Variants of a minibinder against a phage gp6-like head-tail connector protein

The starting design was a 92-residue minibinder that lay across a helical face of its target, a phage gp6-like head-tail connector protein. All structures and outcomes described here came from structure prediction, and binding was never measured.

Target sequence: MLEKIKLALRIDDDSLDEEIQDSIDAAKADLKLSGVVESKIVETDPLIIRAIKTFCKCEFSTDDKESERYKDSYEMIKNHLTLSIDYTTEVTL

Starting design: GNDEIRRRFPQAIEFFTENGVPEDLALAAARGDARRADRLVEGYSEEDRERVKRAAEKFLLYFIPFSSADEEHYAEKIALGIREALERLAAQ

Predicted structure:
């Protein structure tokens, strides 16, 4: 996960690794708090990856307008997840 | 409207149309017009539904460099709008 997020942020060194990992963990915690079941917060799921990536883009953006747009995108993706039975129940069926 | 979305967010629309999504569906999803999106996918064959589903999944998998956060937002809105329309149809 960390390396995928670093690519999305265009960061090619290790100087921010701890801060980026903290942001990844914060995104996962926010999804869980919002109703996404922890067992469905899987780092290989494309929709989970995009949610985390968008959260991180919001946090690391230095442009207030871009940051606000990434926040809107994260909230939109999160809302989709919380309305999906696939992400809000322990059993996929 | 549709003309404004085409002018402001051409990369978002082009990604989906190049991957087999009819433009009218992409525009309905971009506008958040769930009723229109539902009517469109309801009329599709299973093959066409699978094609548009794959296009939405392809977008979600790839980091695509867009010119702006706004354009990326609208591409996400299209992908999720398609996915939601298909999910509502499957729940019938």
């Amino acid at each position: 996960m960390l390396e995928k997020i670093k690519l999305a942020l265009r960061i090619d060194d290790d100087s921010l690794d701890e801060e980026i990992q903290d942001s990844i963990d914060a995104a996962k915690a926010d999804l869980k708090l919002s109703g996404v079941v922890e067992s469905k917060i899987v780092e290989t799921d494309p929709l989970i990856i995009r949610a985390i990536k968008t959260f991180c883009k919001c946090e690391f953006s230095t442009d207030d307008k871009e940051s606000e747009r990434y926040k809107d995108s994260y909230e939109m993706i999160k809302n989709h997840l919380t309305l999906s039975i696939d992400y809000t129940t322990e059993v996929t069926l | 409207g549709n003309d404004e979305i085409r002018r402001r967010f051409p990369q978002a629309i082009e990604f989906f149309t190049e991957n087999g999504v009819p433009e009218d569906l992409a525009l309905a999803a971009a506008r958040g017009d769930a009723r229109r999106a539902d009517r469109l996918v309801e009329g599709y064959s299973e093959e066409d539904r699978e094609r548009v589903k794959r296009a939405a999944e392809k977008f979600l998998l790839y980091f695509i460099p867009f010119s702006s956060a706004d354009e990326e937002h609208y591409a996400e809105k299209i992908a999720l709008g398609i996915r939601e329309a298909l999910e509502r149809l499957a729940a019938q």

At the end of binder helix 5, Phe59, Leu60 and Leu61 rested against target Arg50, Leu47 and Pro46, respectively. In the following loop, the Tyr62 backbone hydrogen-bonded to target Arg50, and Phe63 leaned on target Lys53. Helix 6 supplied the rest, from Ala69 near target Glu66 to Glu84 at target His80. Along it, Asp70 formed a salt bridge with target Arg69, Glu72 with target Arg50 and Lys57, and Glu76 with target Arg50.

Each variant was made from the best design so far, called the reference, and compared with it. All mutations were in the binder.

1. Asp70Leu + His73Ser changed the early part of helix 6. Asp70 had paired with target Arg69, while His73 had lain against target Arg69, Asp72 and Met76 and hydrogen-bonded to target Ser73. The variant ranked far worse, and the starting design remained the reference. No reliable binding mode emerged. Losing the charge pair, the histidine's packing or both could have been responsible.

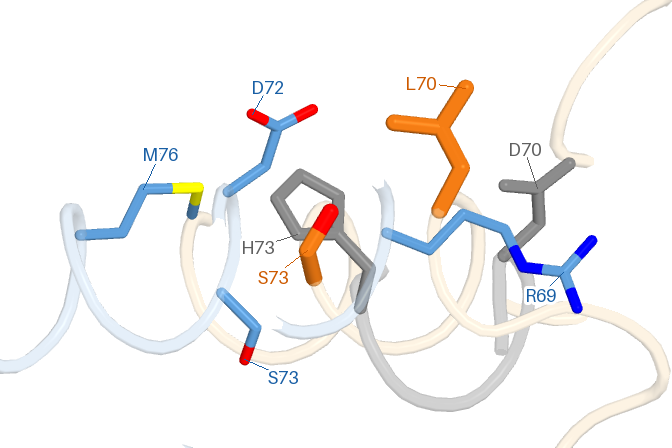
Asp70Leu + His73Ser, with old side chains in gray, new ones in orange, and target Arg69, Asp72, Ser73 and Met76 in blue. These views use one predicted model apiece and draw its polar contacts as dashes; the text goes by what most predictions agree on, which may be fewer bonds.

2. Phe63Asn replaced the loop's aromatic contact with target Lys53 by a small amide. Computed binding went up, and this variant became the reference. Asn63 hydrogen-bonded to target Lys53 and touched target Ala8, suggesting that a polar group suited this lysine better than a ring did. Elsewhere, binder Leu60 gained packing against target Pro46 and Arg50 and a backbone hydrogen bond to that arginine, while binder Arg83 let go of target His80.

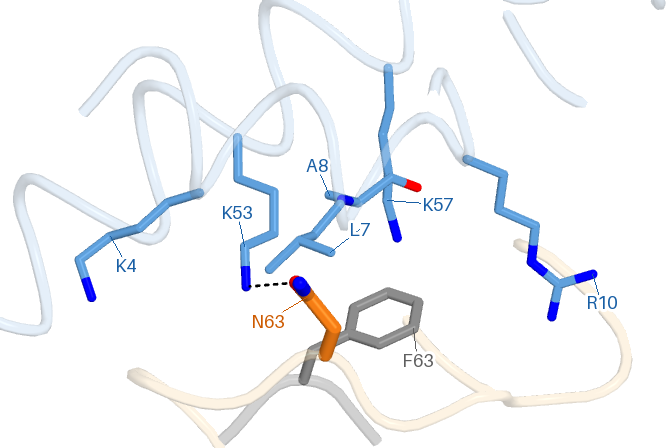
Phe63Asn among target Lys4, Leu7, Ala8, Arg10, Lys53 and Lys57.

3. Glu72Arg reversed the charge of the residue that had bridged target Arg50 and Lys57. The calculation strongly disfavored it and could no longer place the binder with confidence. An arginine facing these basic side chains would probably turn attraction into repulsion near the middle of the interface.

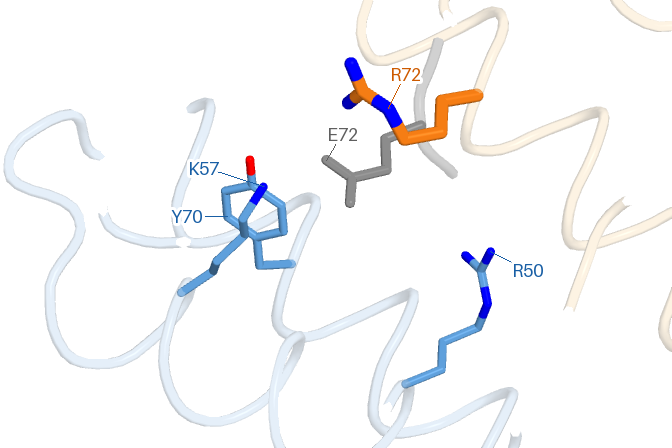
Glu72Arg with target Arg50, Lys57 and Tyr70.

4. Phe59Gln + Leu60Gln made the end of helix 5 more polar. Both original residues had held target Arg50 through packing and backbone hydrogen bonds, and Leu60 had also covered target Pro46 and Leu47. Computed binding went down sharply, leaving no dependable structure of the complex. Glutamine has the same backbone groups, so the likelier cause was the loss of nonpolar side chains that covered this patch and helped position the backbone. The share of each mutation was unresolved.

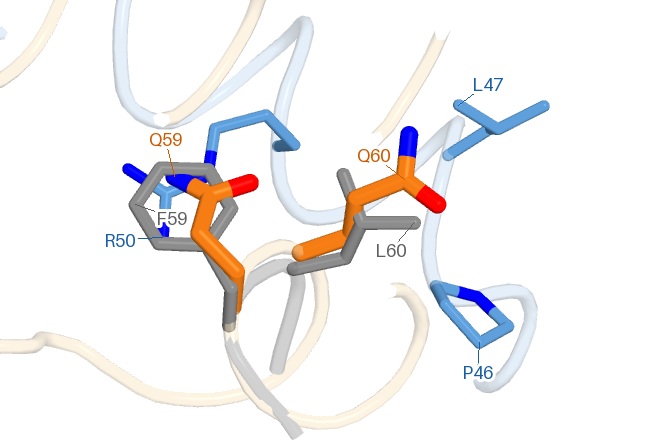
Phe59Gln + Leu60Gln, overlaid on the earlier design's pose, beside target Pro46, Leu47 and Arg50.

5. Ala69Lys put a long, charged side chain where a methyl group had nestled among target Glu66, Arg69 and Tyr70. This ranked far below the reference, and the binder's position became uncertain. Although target Glu66 offered a possible charge partner, there was probably too little room for lysine, and target Arg69 may also have repelled it.

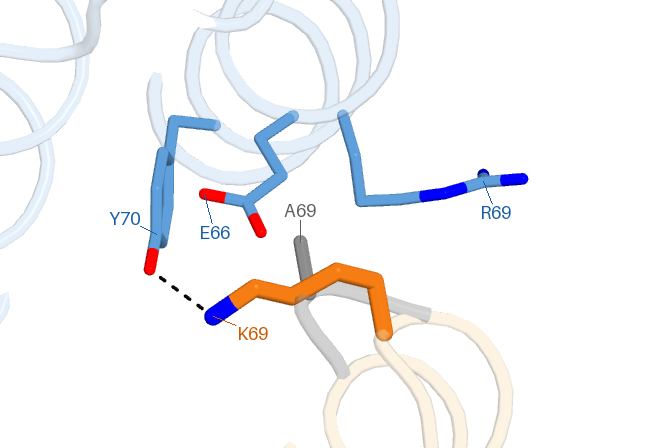
Ala69Lys next to target Glu66, Arg69 and Tyr70.

6. Phe59Leu + Leu80Ala trimmed two hydrophobic residues. Phe59 had lain on target Arg50, and Leu80 against target Met76, Ile77 and His80. The pair was heavily disfavored, with no trustworthy arrangement to inspect. Alanine would leave much of the surface under Leu80 uncovered, which made it the more plausible cause, although this variant alone could not separate the mutations.

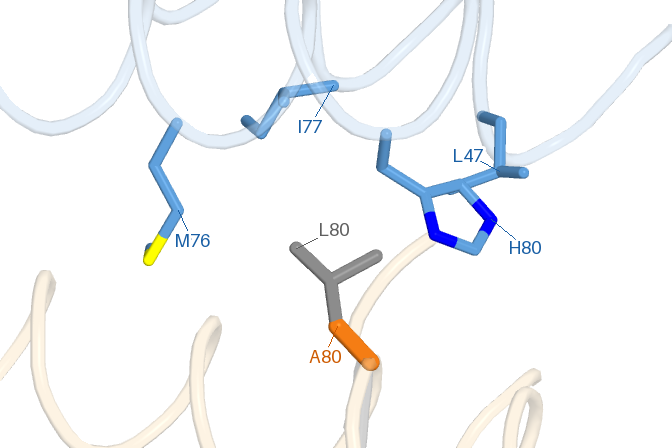
Leu80Ala, superimposed on the earlier design's pose, with target Leu47, Met76, Ile77 and His80.

7. Asn63Asp gave a negative charge to the loop residue that touched target Ala8 and hydrogen-bonded to target Lys53. The ranking hardly moved, so the reference kept asparagine. Aspartate stayed against target Ala8 but exchanged the hydrogen bond for a salt bridge to target Lys57. The alternatives appeared to be worth about the same, as can happen when water competes for surface charges.

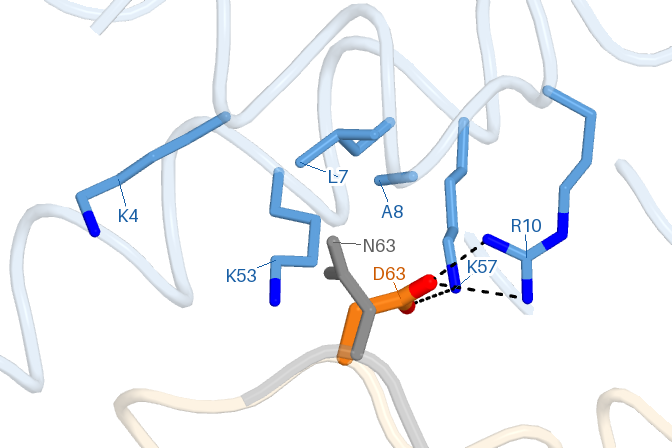
Asn63Asp with nearby target residues, including Ala8, Lys53 and Lys57.

8. Ala69Leu introduced a larger, uncharged side chain at the alanine's contact with target Glu66, Arg69 and Tyr70. Computed binding fell steeply, and the prediction gave no convincing complex. Since leucine and lysine fared alike despite their different chemistry, size was the simplest explanation: helix 6 seemed to approach the target too closely here to accommodate either.

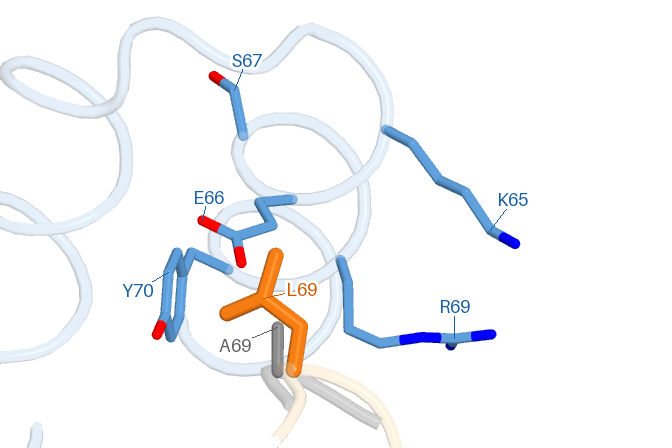
Ala69Leu, laid onto the earlier design's pose, among target Lys65, Glu66, Ser67, Arg69 and Tyr70.

9. Glu76Ile removed an acid that had lain along target Arg50, formed a salt bridge with it and hydrogen-bonded to target Ser73. The variant ranked far better and became the reference, carrying Phe63Asn with it. Ile76 kept the packing against target Arg50 and reached target Met76 and Ile77, while binder Glu72 added packing against target Lys57. The site was probably more hydrophobic than the glutamate's partners suggested. Stripping water from a carboxylate can cost more than its polar bonds repay, whereas isoleucine could extend the nonpolar contact already made by binder Leu80.

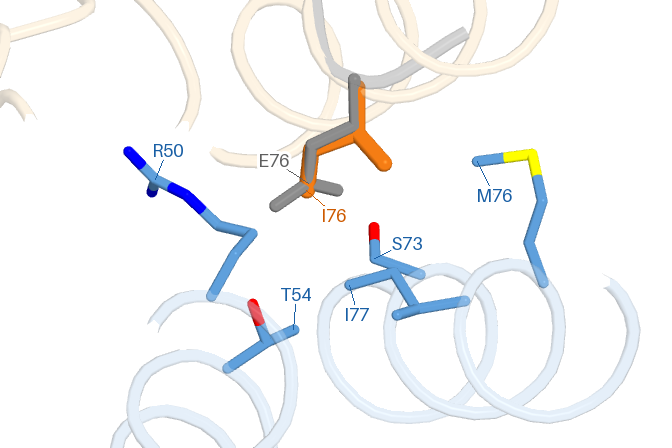
Glu76Ile facing target Arg50, Thr54, Ser73, Met76 and Ile77.

10. Phe59Ala + Asn63Asp removed the ring lying on target Arg50 and charged the residue that met target Ala8 and Lys53. The calculation disfavored the combination, and neither mutation was kept. Ala59 only grazed target Arg50, and binder Leu60 lost its packing against target Pro46 and Arg50. Asp63 formed salt bridges with target Arg50 and Lys53, and binder Arg83 returned to target His80. Because Asn63Asp had been neutral in the previous reference, looser packing around Ala59 was the likelier cause.

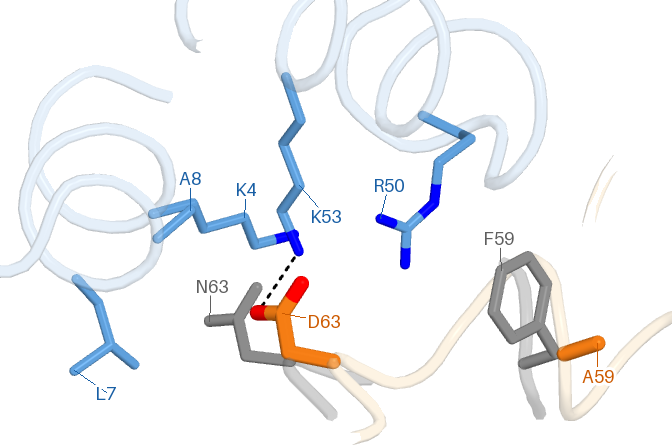
Phe59Ala + Asn63Asp with target Lys4, Leu7, Ala8, Arg50 and Lys53.

11. Glu84Asp shortened an acid that had both touched and hydrogen-bonded to target His80. Computed binding was essentially unchanged, and Glu84 stayed. Aspartate preserved the hydrogen bond without the packing, so the extra methylene seemed to contribute little at this edge of the interface.

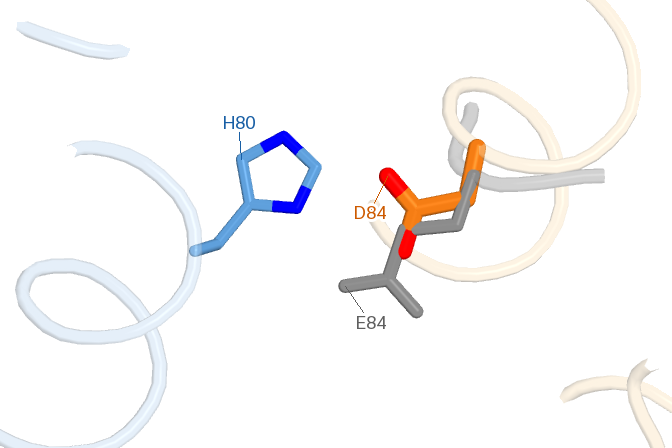
Glu84Asp beside target His80.

12. Tyr62Glu + Arg83Leu altered the loop and helix 6 together. Tyr62 had engaged target Arg50 through its backbone, and Arg83 by now rested on target Leu47. The pair ranked better, and both mutations entered the reference. Glu62 kept the backbone hydrogen bond and added one to target Lys53, while Leu83 remained on target Leu47. Binder Glu87 also came close to target Asp86, a potentially repulsive approach. An acidic loop may have suited the basic surface nearby, or leucine may have been a better partner for target Leu47, but neither mutation was tested alone.

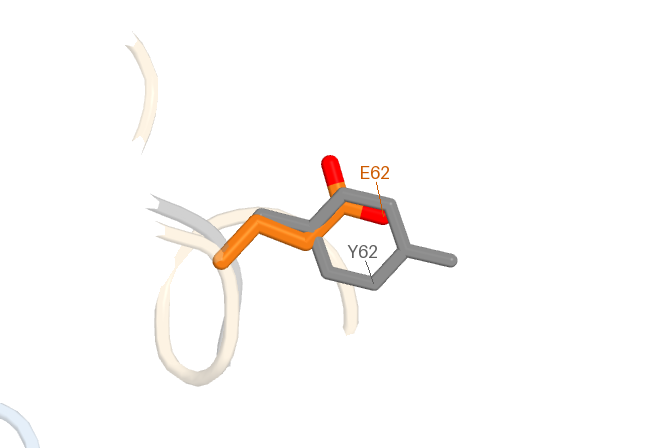
Tyr62Glu, with no target residue near enough to be drawn.

13. Phe59Glu placed an acid where the ring had lain against target Arg50. Computed binding went down, and phenylalanine was retained. Glu59 kept the backbone hydrogen bond and made a salt bridge with target Arg50, but binder Glu62 lost its backbone bond to that residue. The charge pair apparently did not replace what a bulky nonpolar side chain provided, perhaps because the arginine already had a partner in binder Glu72.

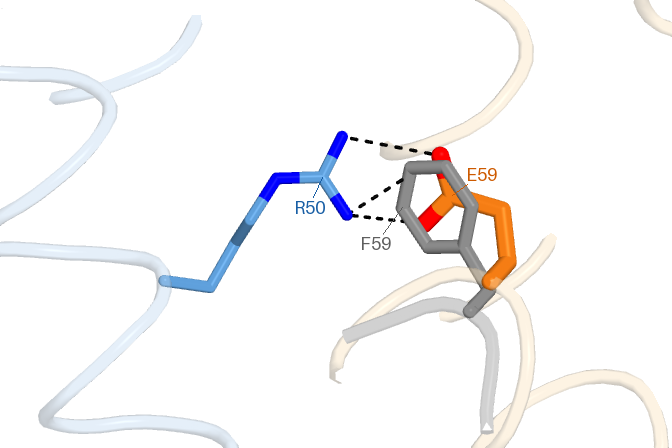
Phe59Glu next to target Arg50.

14. His73Gln exchanged the ring that contacted target Arg69, Asp72, Ser73 and Met76 for a flexible amide. The variant ranked level with the reference and was not adopted. Gln73 kept only the contact with target Met76, but binder Asp70 settled against target Arg69 and binder Glu72 gained a hydrogen bond to target Tyr70. These adjustments may have offset the losses. Histidine itself thus seemed dispensable here, though that did not establish whether the much shorter serine of variant 1 would be tolerated.

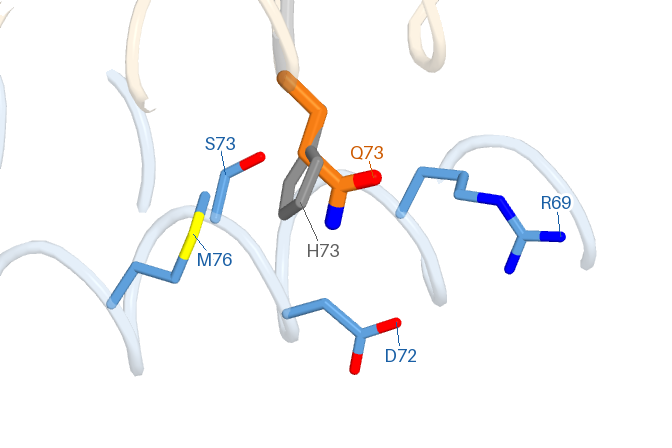
His73Gln with target Arg69, Asp72, Ser73 and Met76.

15. Ser68Thr added a methyl group to a loop residue just before helix 6 that had no persistent contact with the target. The calculation was indifferent, and serine stayed. Threonine found no lasting partner either, which presumably explained the lack of effect.

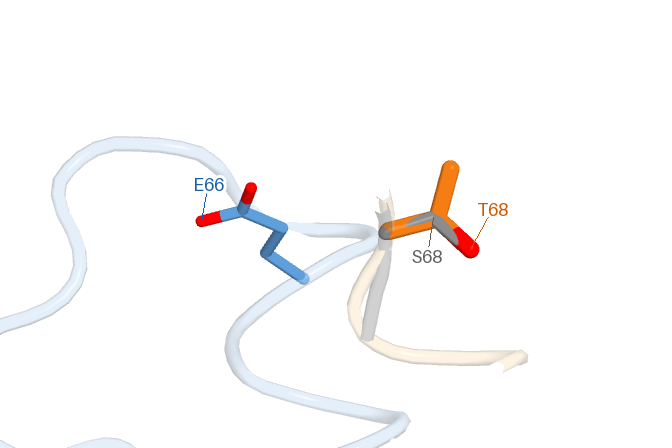
Ser68Thr near target Glu66.

16. Ile76Met substituted a longer, unbranched side chain for the isoleucine lying against target Arg50, Met76 and Ile77. It ranked about the same, leaving isoleucine in place. The binder's methionine touched target Arg50, Ser73 and Ile77. Binder Glu72 traded its packing against target Lys57 for a hydrogen bond to target Tyr70, and binder Leu83 lost contact with target Leu47. Nonpolar character seemed to matter more at this position than exact shape.

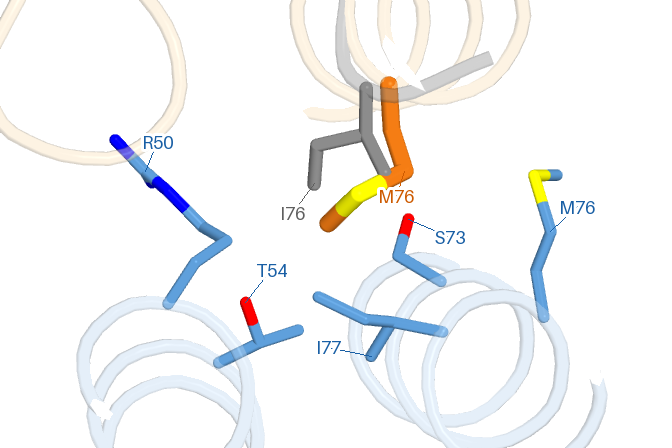
Ile76Met facing target Arg50, Thr54, Ser73, Met76 and Ile77.

17. Phe59Leu, this time alone, replaced the ring on target Arg50 with an aliphatic side chain. Computed binding held steady, and the reference was unchanged. Leu59 retained the backbone hydrogen bond but not the packing, while binder Glu57 came against target Pro46 and the binder's Leu61 backbone bonded to target Lys53. A sizeable hydrophobic residue apparently sufficed. That pointed to Leu80Ala as the main liability in variant 6, with the caveat that the reference had changed in between.

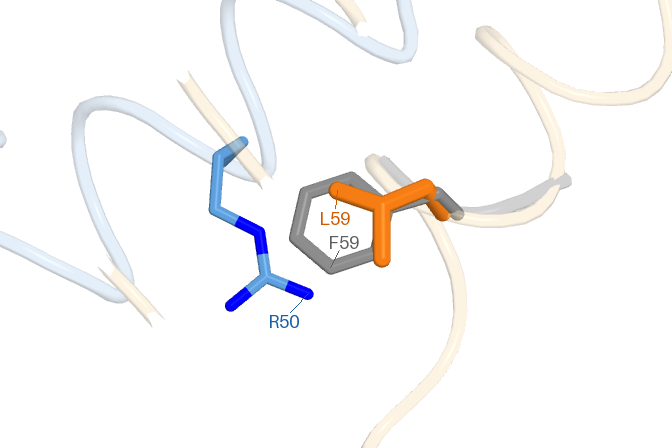
Phe59Leu beside target Arg50.

18. Glu57Met changed a helix 5 residue that had only brushed target Pro46. The variant was neither favored nor disfavored, and it was not carried forward. Met57 made fuller contact with the proline, and binder Glu87 no longer sat close to target Asp86. Both changes looked helpful, so the contacts did not explain the flat result.

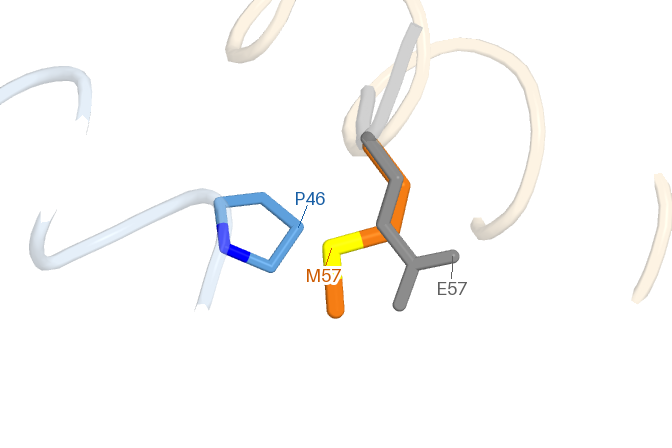
Glu57Met near target Pro46.

The best design overall was variant 12, which carried Tyr62Glu + Phe63Asn + Glu76Ile + Arg83Leu. It ranked far better than the starting design, and its interface was predicted with confidence.

Final design: GNDEIRRRFPQAIEFFTENGVPEDLALAAARGDARRADRLVEGYSEEDRERVKRAAEKFLLENIPFSSADEEHYAIKIALGILEALERLAAQ

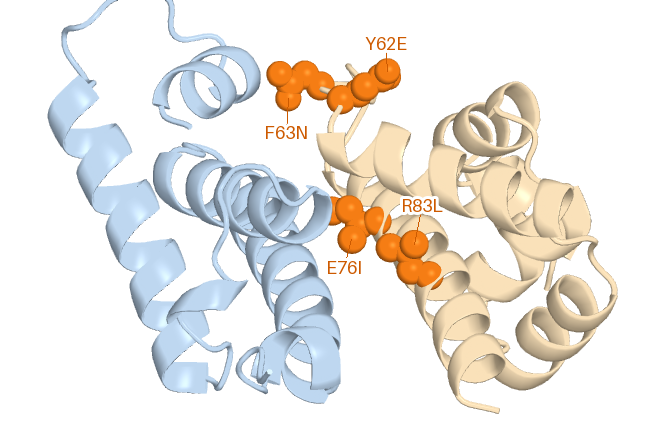
The final complex, with the target in pale blue, the binder in pale orange and the side chains that differ from the start as orange spheres.

The predictions favored a binder that covered the target's nonpolar patches and met its basic residues with polar groups alongside them. The clearest gain came from a hydrophobic side chain at binder position 76, where isoleucine and methionine served about equally against target Arg50 and Ile77. Binder Leu80 continued that surface, and a bulky nonpolar residue at 59, phenylalanine or leucine, sat with Leu60 at the patch around target Pro46, Leu47 and Arg50. Support for binder Leu60 and Leu80 came only from paired mutations, as did that for Glu62 and Leu83.

Elsewhere on the binder, the calculation favored glutamate at 72 facing target Arg50 and Lys57, asparagine or aspartate at 63, and a residue as small as alanine at 69. Positions 57, 68, 73 and 84 tolerated the single substitutions tried, without gain. The changes to avoid, by these predictions, were bulk at 69, a positive charge at 72, and probably small or polar replacements at 59, 60 and 80. Glutamate was also disfavored at 59 and 76, even though in each place it formed a salt bridge with target Arg50.